The target is deoxyhypusine monooxygenase.

Target sequence: MVTEQEVEAIGRMLVDPRQPLHARFRALFTLRGLGGPGAIAWISQAFGDDSALLKHELAYCLGQMQDARAIPVLVAVLQDTRQEPMVRHEAGEALGAIGDPQVLELLKQYSSDPVIEVAETCQLAVRRLEWLGDPERVVRESCEVALDMYEHETGLAFQYADGLEQLRGAPSE

Starting binder sequence: MTIDEILDVADKAEKGDDPSAEEALAIAYMEANGEPYDPDDPESNRLVEVLMDSPGLQEFIRELKAEHLR

All structures and effects reported here come from computed models of the interface, not from measurement.

The first mutant carries E63I, and predicted affinity is neither gained nor lost. Binder Glu63, in helix 4, lies near the like charges of target Glu90 and Glu93. Isoleucine removes that charge but only grazes target His89, and the pose shifts, with new hydrogen bonds elsewhere. The starting design remains the reference.

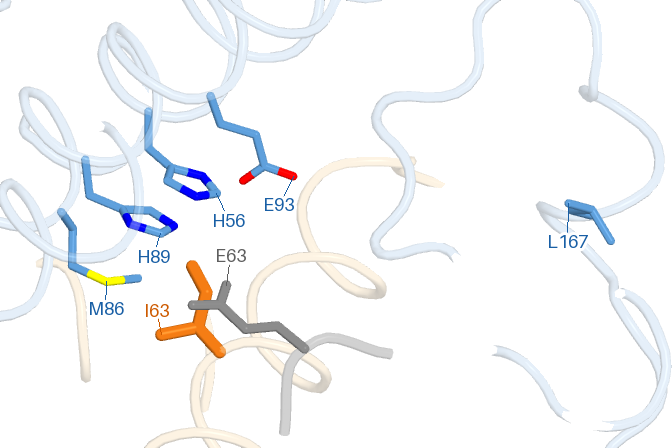
E63I near target His56, Met86, His89 and Glu93, with the old side chain gray, the new one orange and target residues blue. The close-ups each come from a single predicted structure, whose polar contacts are dashed; the text counts only contacts that most of the models share.

The N33F mutant's predicted affinity rises far above the reference. In helix 2, Asn33 rests on target Leu53 and His56 and makes a backbone hydrogen bond to Leu53. Phenylalanine gives up that bond but extends the packing to target Ala52 and Met86 as the pose shifts. A broad ring probably suits this largely nonpolar patch better than a small amide. This mutant becomes the reference.

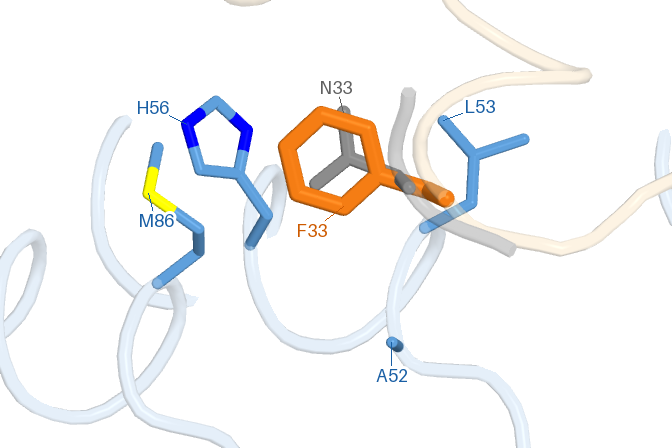
N33F beside target Ala52, Leu53, His56 and Met86.

Against the new reference, L51Q+L57Y is predicted to bind more weakly. Gln51 in helix 3 keeps the leucine's contact with target Phe25 and adds Leu53, placing a polar group against nonpolar side chains. Binder position 57 only brushes target Glu57 either way. The pose shifts and binder Tyr29 loses its hydrogen bonds to target His56 and Glu57, which may outweigh a new salt bridge from binder Asp53 to target Arg26.

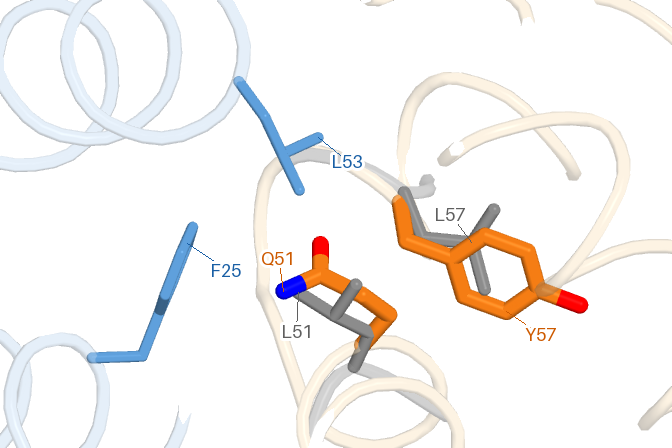
L51Q+L57Y with target Phe25 and Leu53.

As a result of G56A, much of the predicted affinity is lost. Binder Gly56, early in helix 4, hydrogen-bonds through its backbone to target Glu57, and the mutant has no reliable pose. Such a close approach may leave no room even for a methyl group.

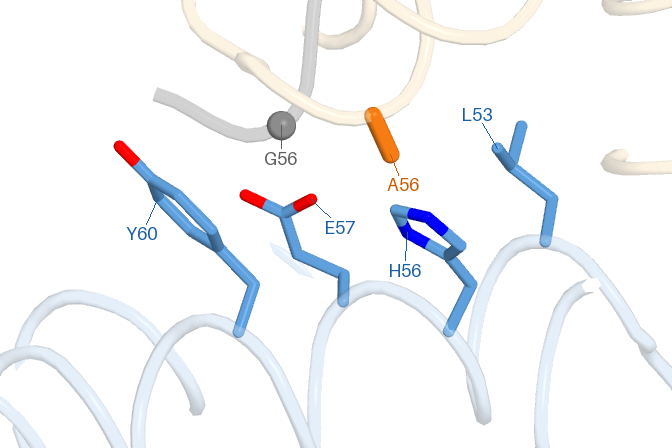
G56A among target Leu53, His56, Glu57 and Tyr60.

With F33I, modelled affinity sinks far below the reference. The binder's Phe33 spans target Ala52, Leu53, His56 and Met86, whereas the isoleucine mutant cannot be placed with confidence. Hydrophobicity alone seems insufficient here, and the ring's reach and flat shape probably matter.

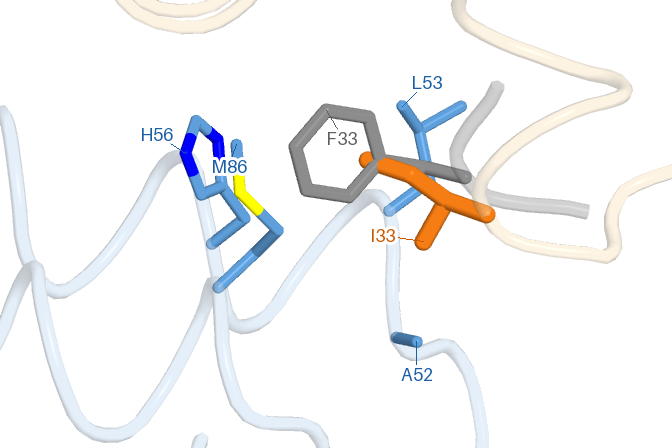
F33I beside target Ala52, Leu53, His56 and Met86.

Compared with the reference, R46F+L47A is expected to bind far more weakly. In helix 3, Phe46 lies against target His22 as the arginine does. Leu47 covers target Leu21, His22 and Phe25, but alanine scarcely reaches His22, and binder Val50 also loses target Phe25. Lost nonpolar packing is a plausible cause, although the two mutations are not separated.

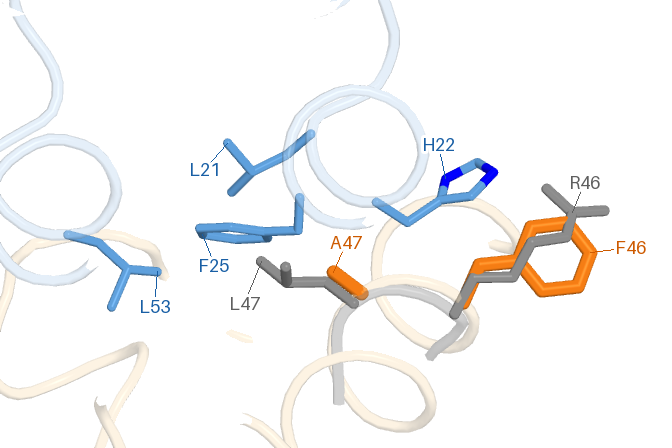
L47A+R46F with target Leu21, His22, Phe25 and Leu53.

V50Y brings a large loss of predicted affinity. Val50 of helix 3 nestles among target His22, Phe25, Arg26 and Phe29. No dependable pose emerges with tyrosine, which is probably too bulky for a site that valine already fills.

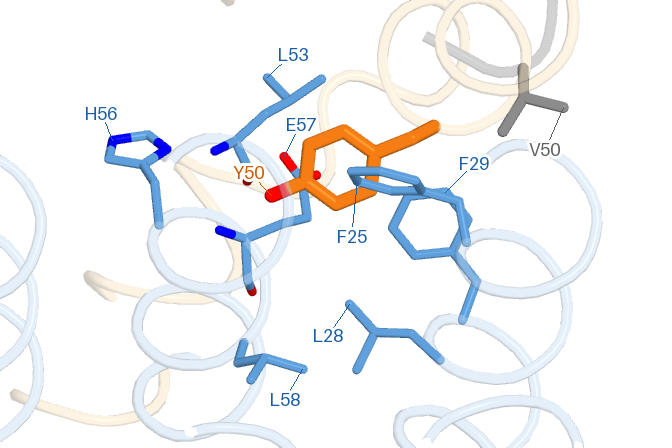
V50Y, laid onto the earlier design's pose, near target Phe25, Phe29, Leu53 and Glu57.

The affinity of R46E+P55R is predicted to rise above the reference. Glu46 keeps the contact with target His22 and forms a salt bridge with target Arg26, replacing a positive charge with a complementary one. At the start of helix 4, Arg55 retains only Tyr60 of the proline's target partners, Phe29, Tyr60 and Gln64. Binder Glu63 trades a hydrogen bond to target His89 for one to His56, and binder Arg70 gains target Ile116. The salt bridge may explain the gain, but neither mutation is tested alone. Both join N33F in the reference.

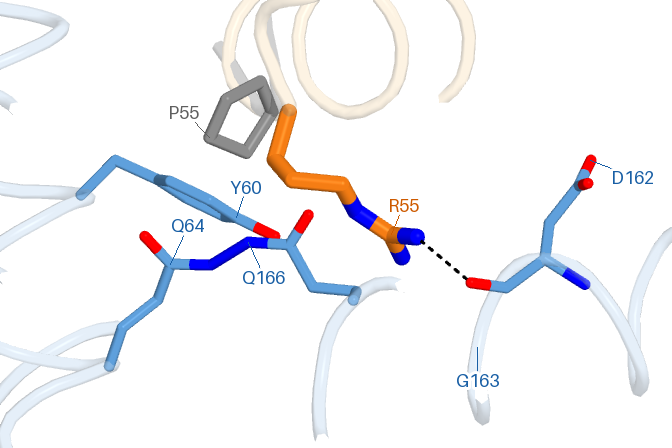
P55R near target Tyr60 and Gln64, with the old binder laid onto the new pose.

Next to this reference, A32L+E63K binds far more weakly in the prediction. Ala32 in helix 2 has no steady target contact, while Glu63 lies against target His56, Met86 and His89. Lysine might be expected to suit nearby target Glu90 and Glu93, but the mutant's placement is too uncertain to show what either mutation does.

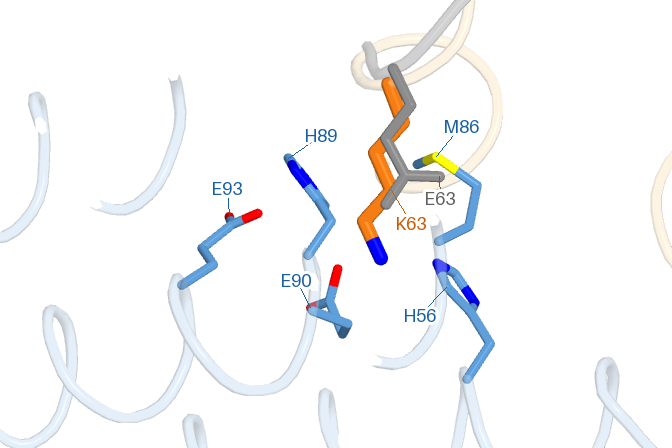
E63K, laid onto the earlier design's pose, near target His56, His89, Glu90 and Glu93.

As a result of Y29W+E63Y, predicted affinity falls steeply. Tyr29 in helix 2 packs against target Leu53 and His56 and hydrogen-bonds to His56 and Glu57. Tryptophan, lacking the hydroxyl, keeps only Leu53. Tyr63 gains a hydrogen bond to target Glu117 but leaves His56, while binder Gly56 loses its bond to target Glu57 and binder Arg70 its salt bridge to Glu117. Disruption around His56 and Glu57 probably contributes, and either mutation could be involved.

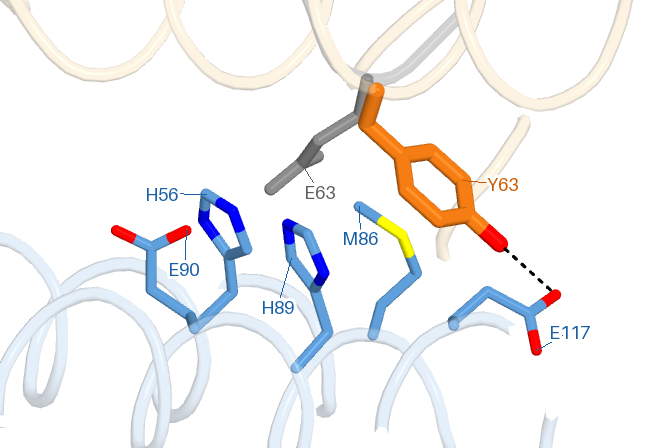
E63Y among target His56, Met86, His89, Glu90 and Glu117.

The E43D mutant's predicted affinity stays level with the reference. In helix 3, the shorter aspartate still contacts target Pro20 and His22 and adds a hydrogen bond to His22, while binder Glu63 moves its hydrogen bond from target His56 to His89. Either acid appears to fit, and the reference keeps Glu43.

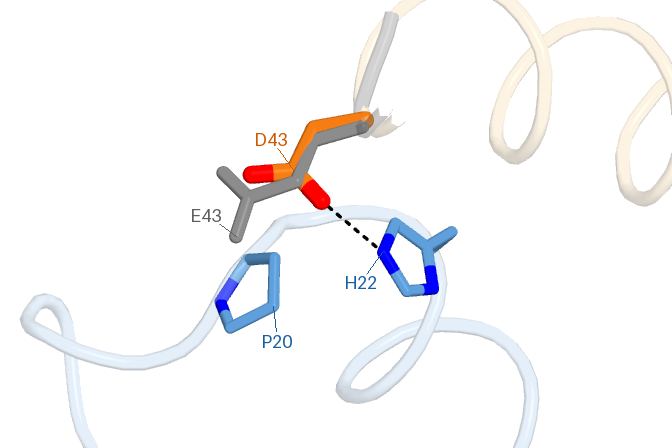
E43D beside target Pro20 and His22.

Made on the current reference, G56A is again predicted to bind far more weakly. The mutant has no trustworthy pose to replace the one in which binder Gly56 bonds to target Glu57. The apparent need for glycine persists with arginine next door at position 55.

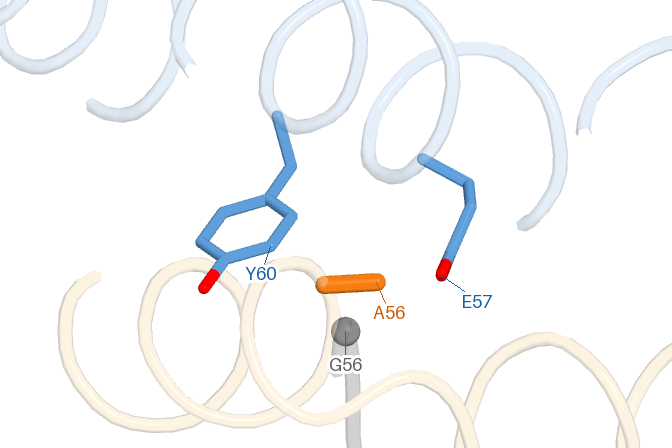
G56A, laid onto the earlier design's pose, near target Glu57 and Tyr60.

With E43D+E63K, predicted affinity is lost. Asp43 again hydrogen-bonds to target His22, and Lys63 forms salt bridges with target Glu90 and Glu93 and a hydrogen bond to His89. However, position 63 leaves target His56 and Met86, the pose shifts, and binder Glu59 and Arg70 lose packing contacts. Since E43D alone is neutral, the lysine is the likelier cause.

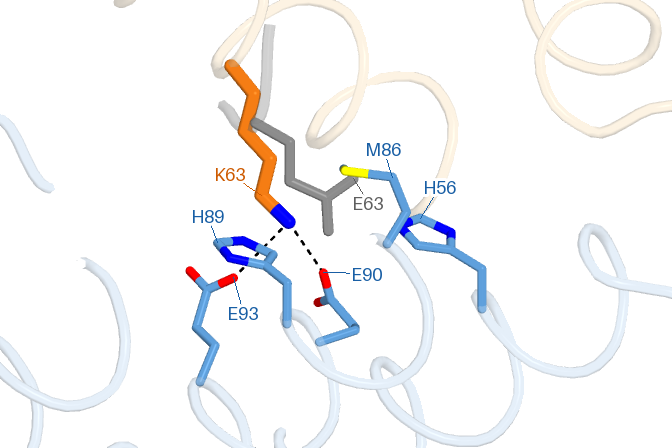
E63K among target His56, Met86, His89, Glu90 and Glu93.

The computed affinity of E31K+G56A drops far below the reference. Glu31 in helix 2 makes no lasting target contact, whereas binder Gly56 bonds to target Glu57. The mutant's pose is unresolved, as with G56A alone, so the alanine is enough to account for the result.

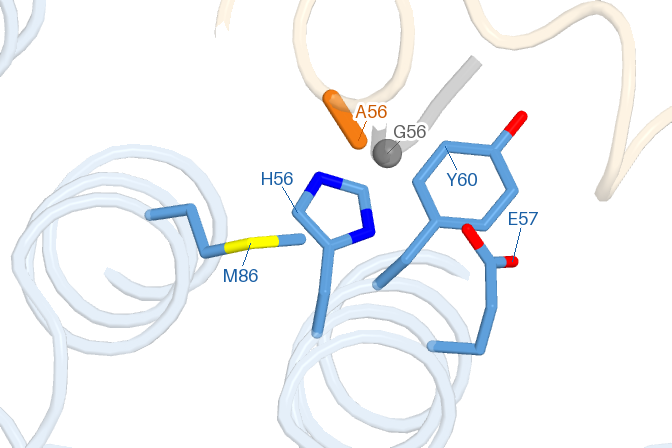
G56A near target His56, Glu57, Tyr60 and Met86.

L47M+R55Y and the reference are predicted to bind about equally. Met47 preserves the leucine's packing with target Leu21, His22 and Phe25, as expected of a nonpolar side chain of similar size. Tyr55 adds target Arg32 and Gln64 to Tyr60, but binder Ser54 loses target Phe29 and binder Arg70 loses its salt bridge to target Glu117. These changes may cancel, and neither mutation is kept.

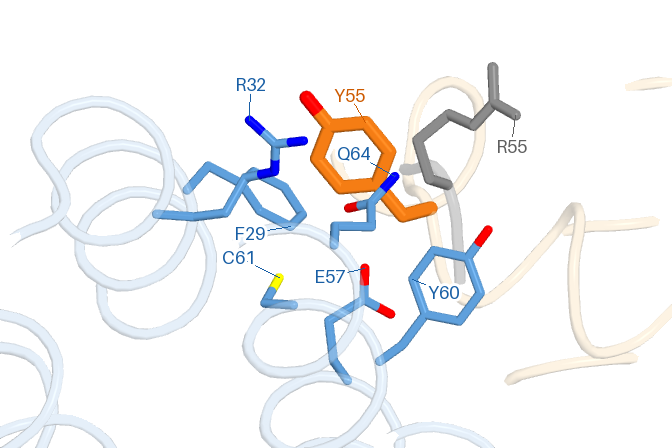
R55Y near target Arg32, Tyr60 and Gln64, with the old binder laid onto the new pose.

M30E+E63D causes a large loss of modelled affinity. Met30 in helix 2 only skims target Leu53, and glutamate would put a charge near that nonpolar residue. Asp63 keeps its charge but may be too short to reach target His56, Met86 and His89. Without a reliable pose, both explanations remain tentative.

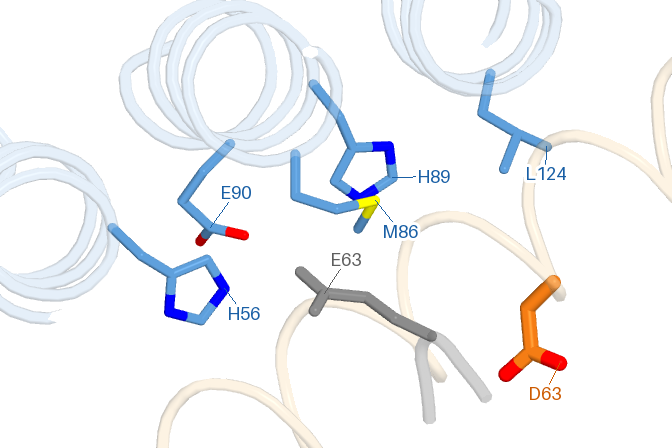
E63D, laid onto the earlier design's pose, near target His56, Met86, His89 and Glu90.

With E63K alone, predicted affinity sinks far below the reference. Lys63 again forms salt bridges with target Glu90 and Glu93 while leaving His56 and Met86. Binder Glu59 loses its packing against target His56 and Glu90, and binder Arg70 loses target Ile116. Charge pairing apparently fails to repay this lost packing. The contacts do not explain why the drop is larger than with E43D present.

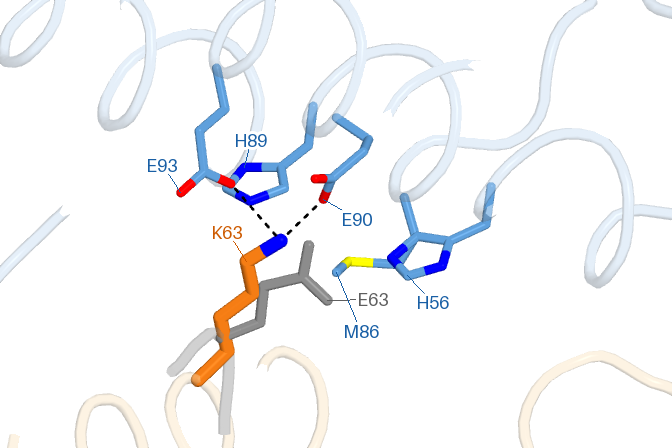
E63K beside target His56, Met86, His89, Glu90 and Glu93.

Relative to the reference, E63R is predicted to bind more weakly. Arg63 hydrogen-bonds to target His56 and His89, keeps Met86 and forms a salt bridge with Glu90. Yet binder Glu59 and Arg70 lose the same contacts as with lysine, suggesting that a long positive side chain here unsettles the binder's other contacts along this face.

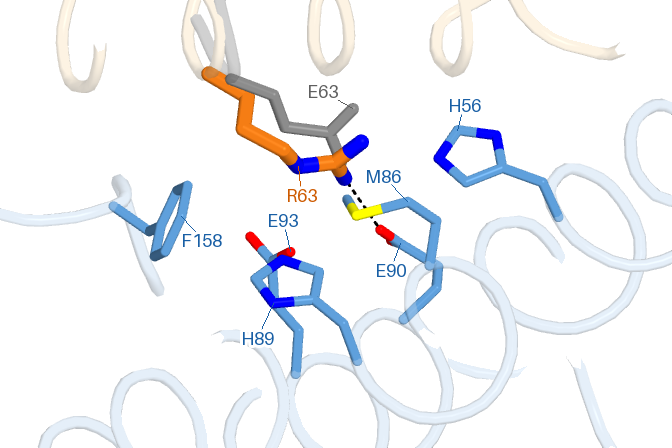
E63R near target His56, Met86, His89 and Glu90, with the old binder laid onto the new pose.

The best design overall is N33F+R46E+P55R, which has a confidently modelled interface and is predicted to bind far more tightly than the starting design.

Final binder sequence: MTIDEILDVADKAEKGDDPSAEEALAIAYMEAFGEPYDPDDPESNELVEVLMDSRGLQEFIRELKAEHLR

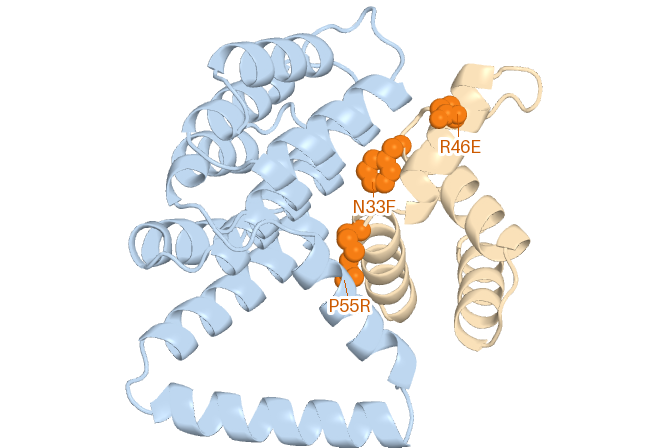
The final complex, with the target pale blue, the binder pale orange and the side chains that differ from the start as orange spheres.

For this target, the predictions favor phenylalanine at binder position 33, covering target Ala52, Leu53, His56 and Met86, and glycine at 56, close against target Glu57. They favor a compact valine at 50 and a medium-sized nonpolar residue such as leucine or methionine at 47, both packed against target His22 and Phe25. With less certainty, because the evidence comes from paired mutations, they favor Tyr29 bonding to target His56 and Glu57, Leu51 against target Phe25, and Glu46 paired with target Arg26. Position 43 accepts either acid, and position 55 appears to tolerate arginine or tyrosine against target Tyr60.

The predictions disfavor isoleucine at 33, tyrosine at 50 and even alanine at 56. They also disfavor lysine or arginine at 63 despite the neighboring target acids: glutamate fares better there, apparently because it preserves the surrounding packing.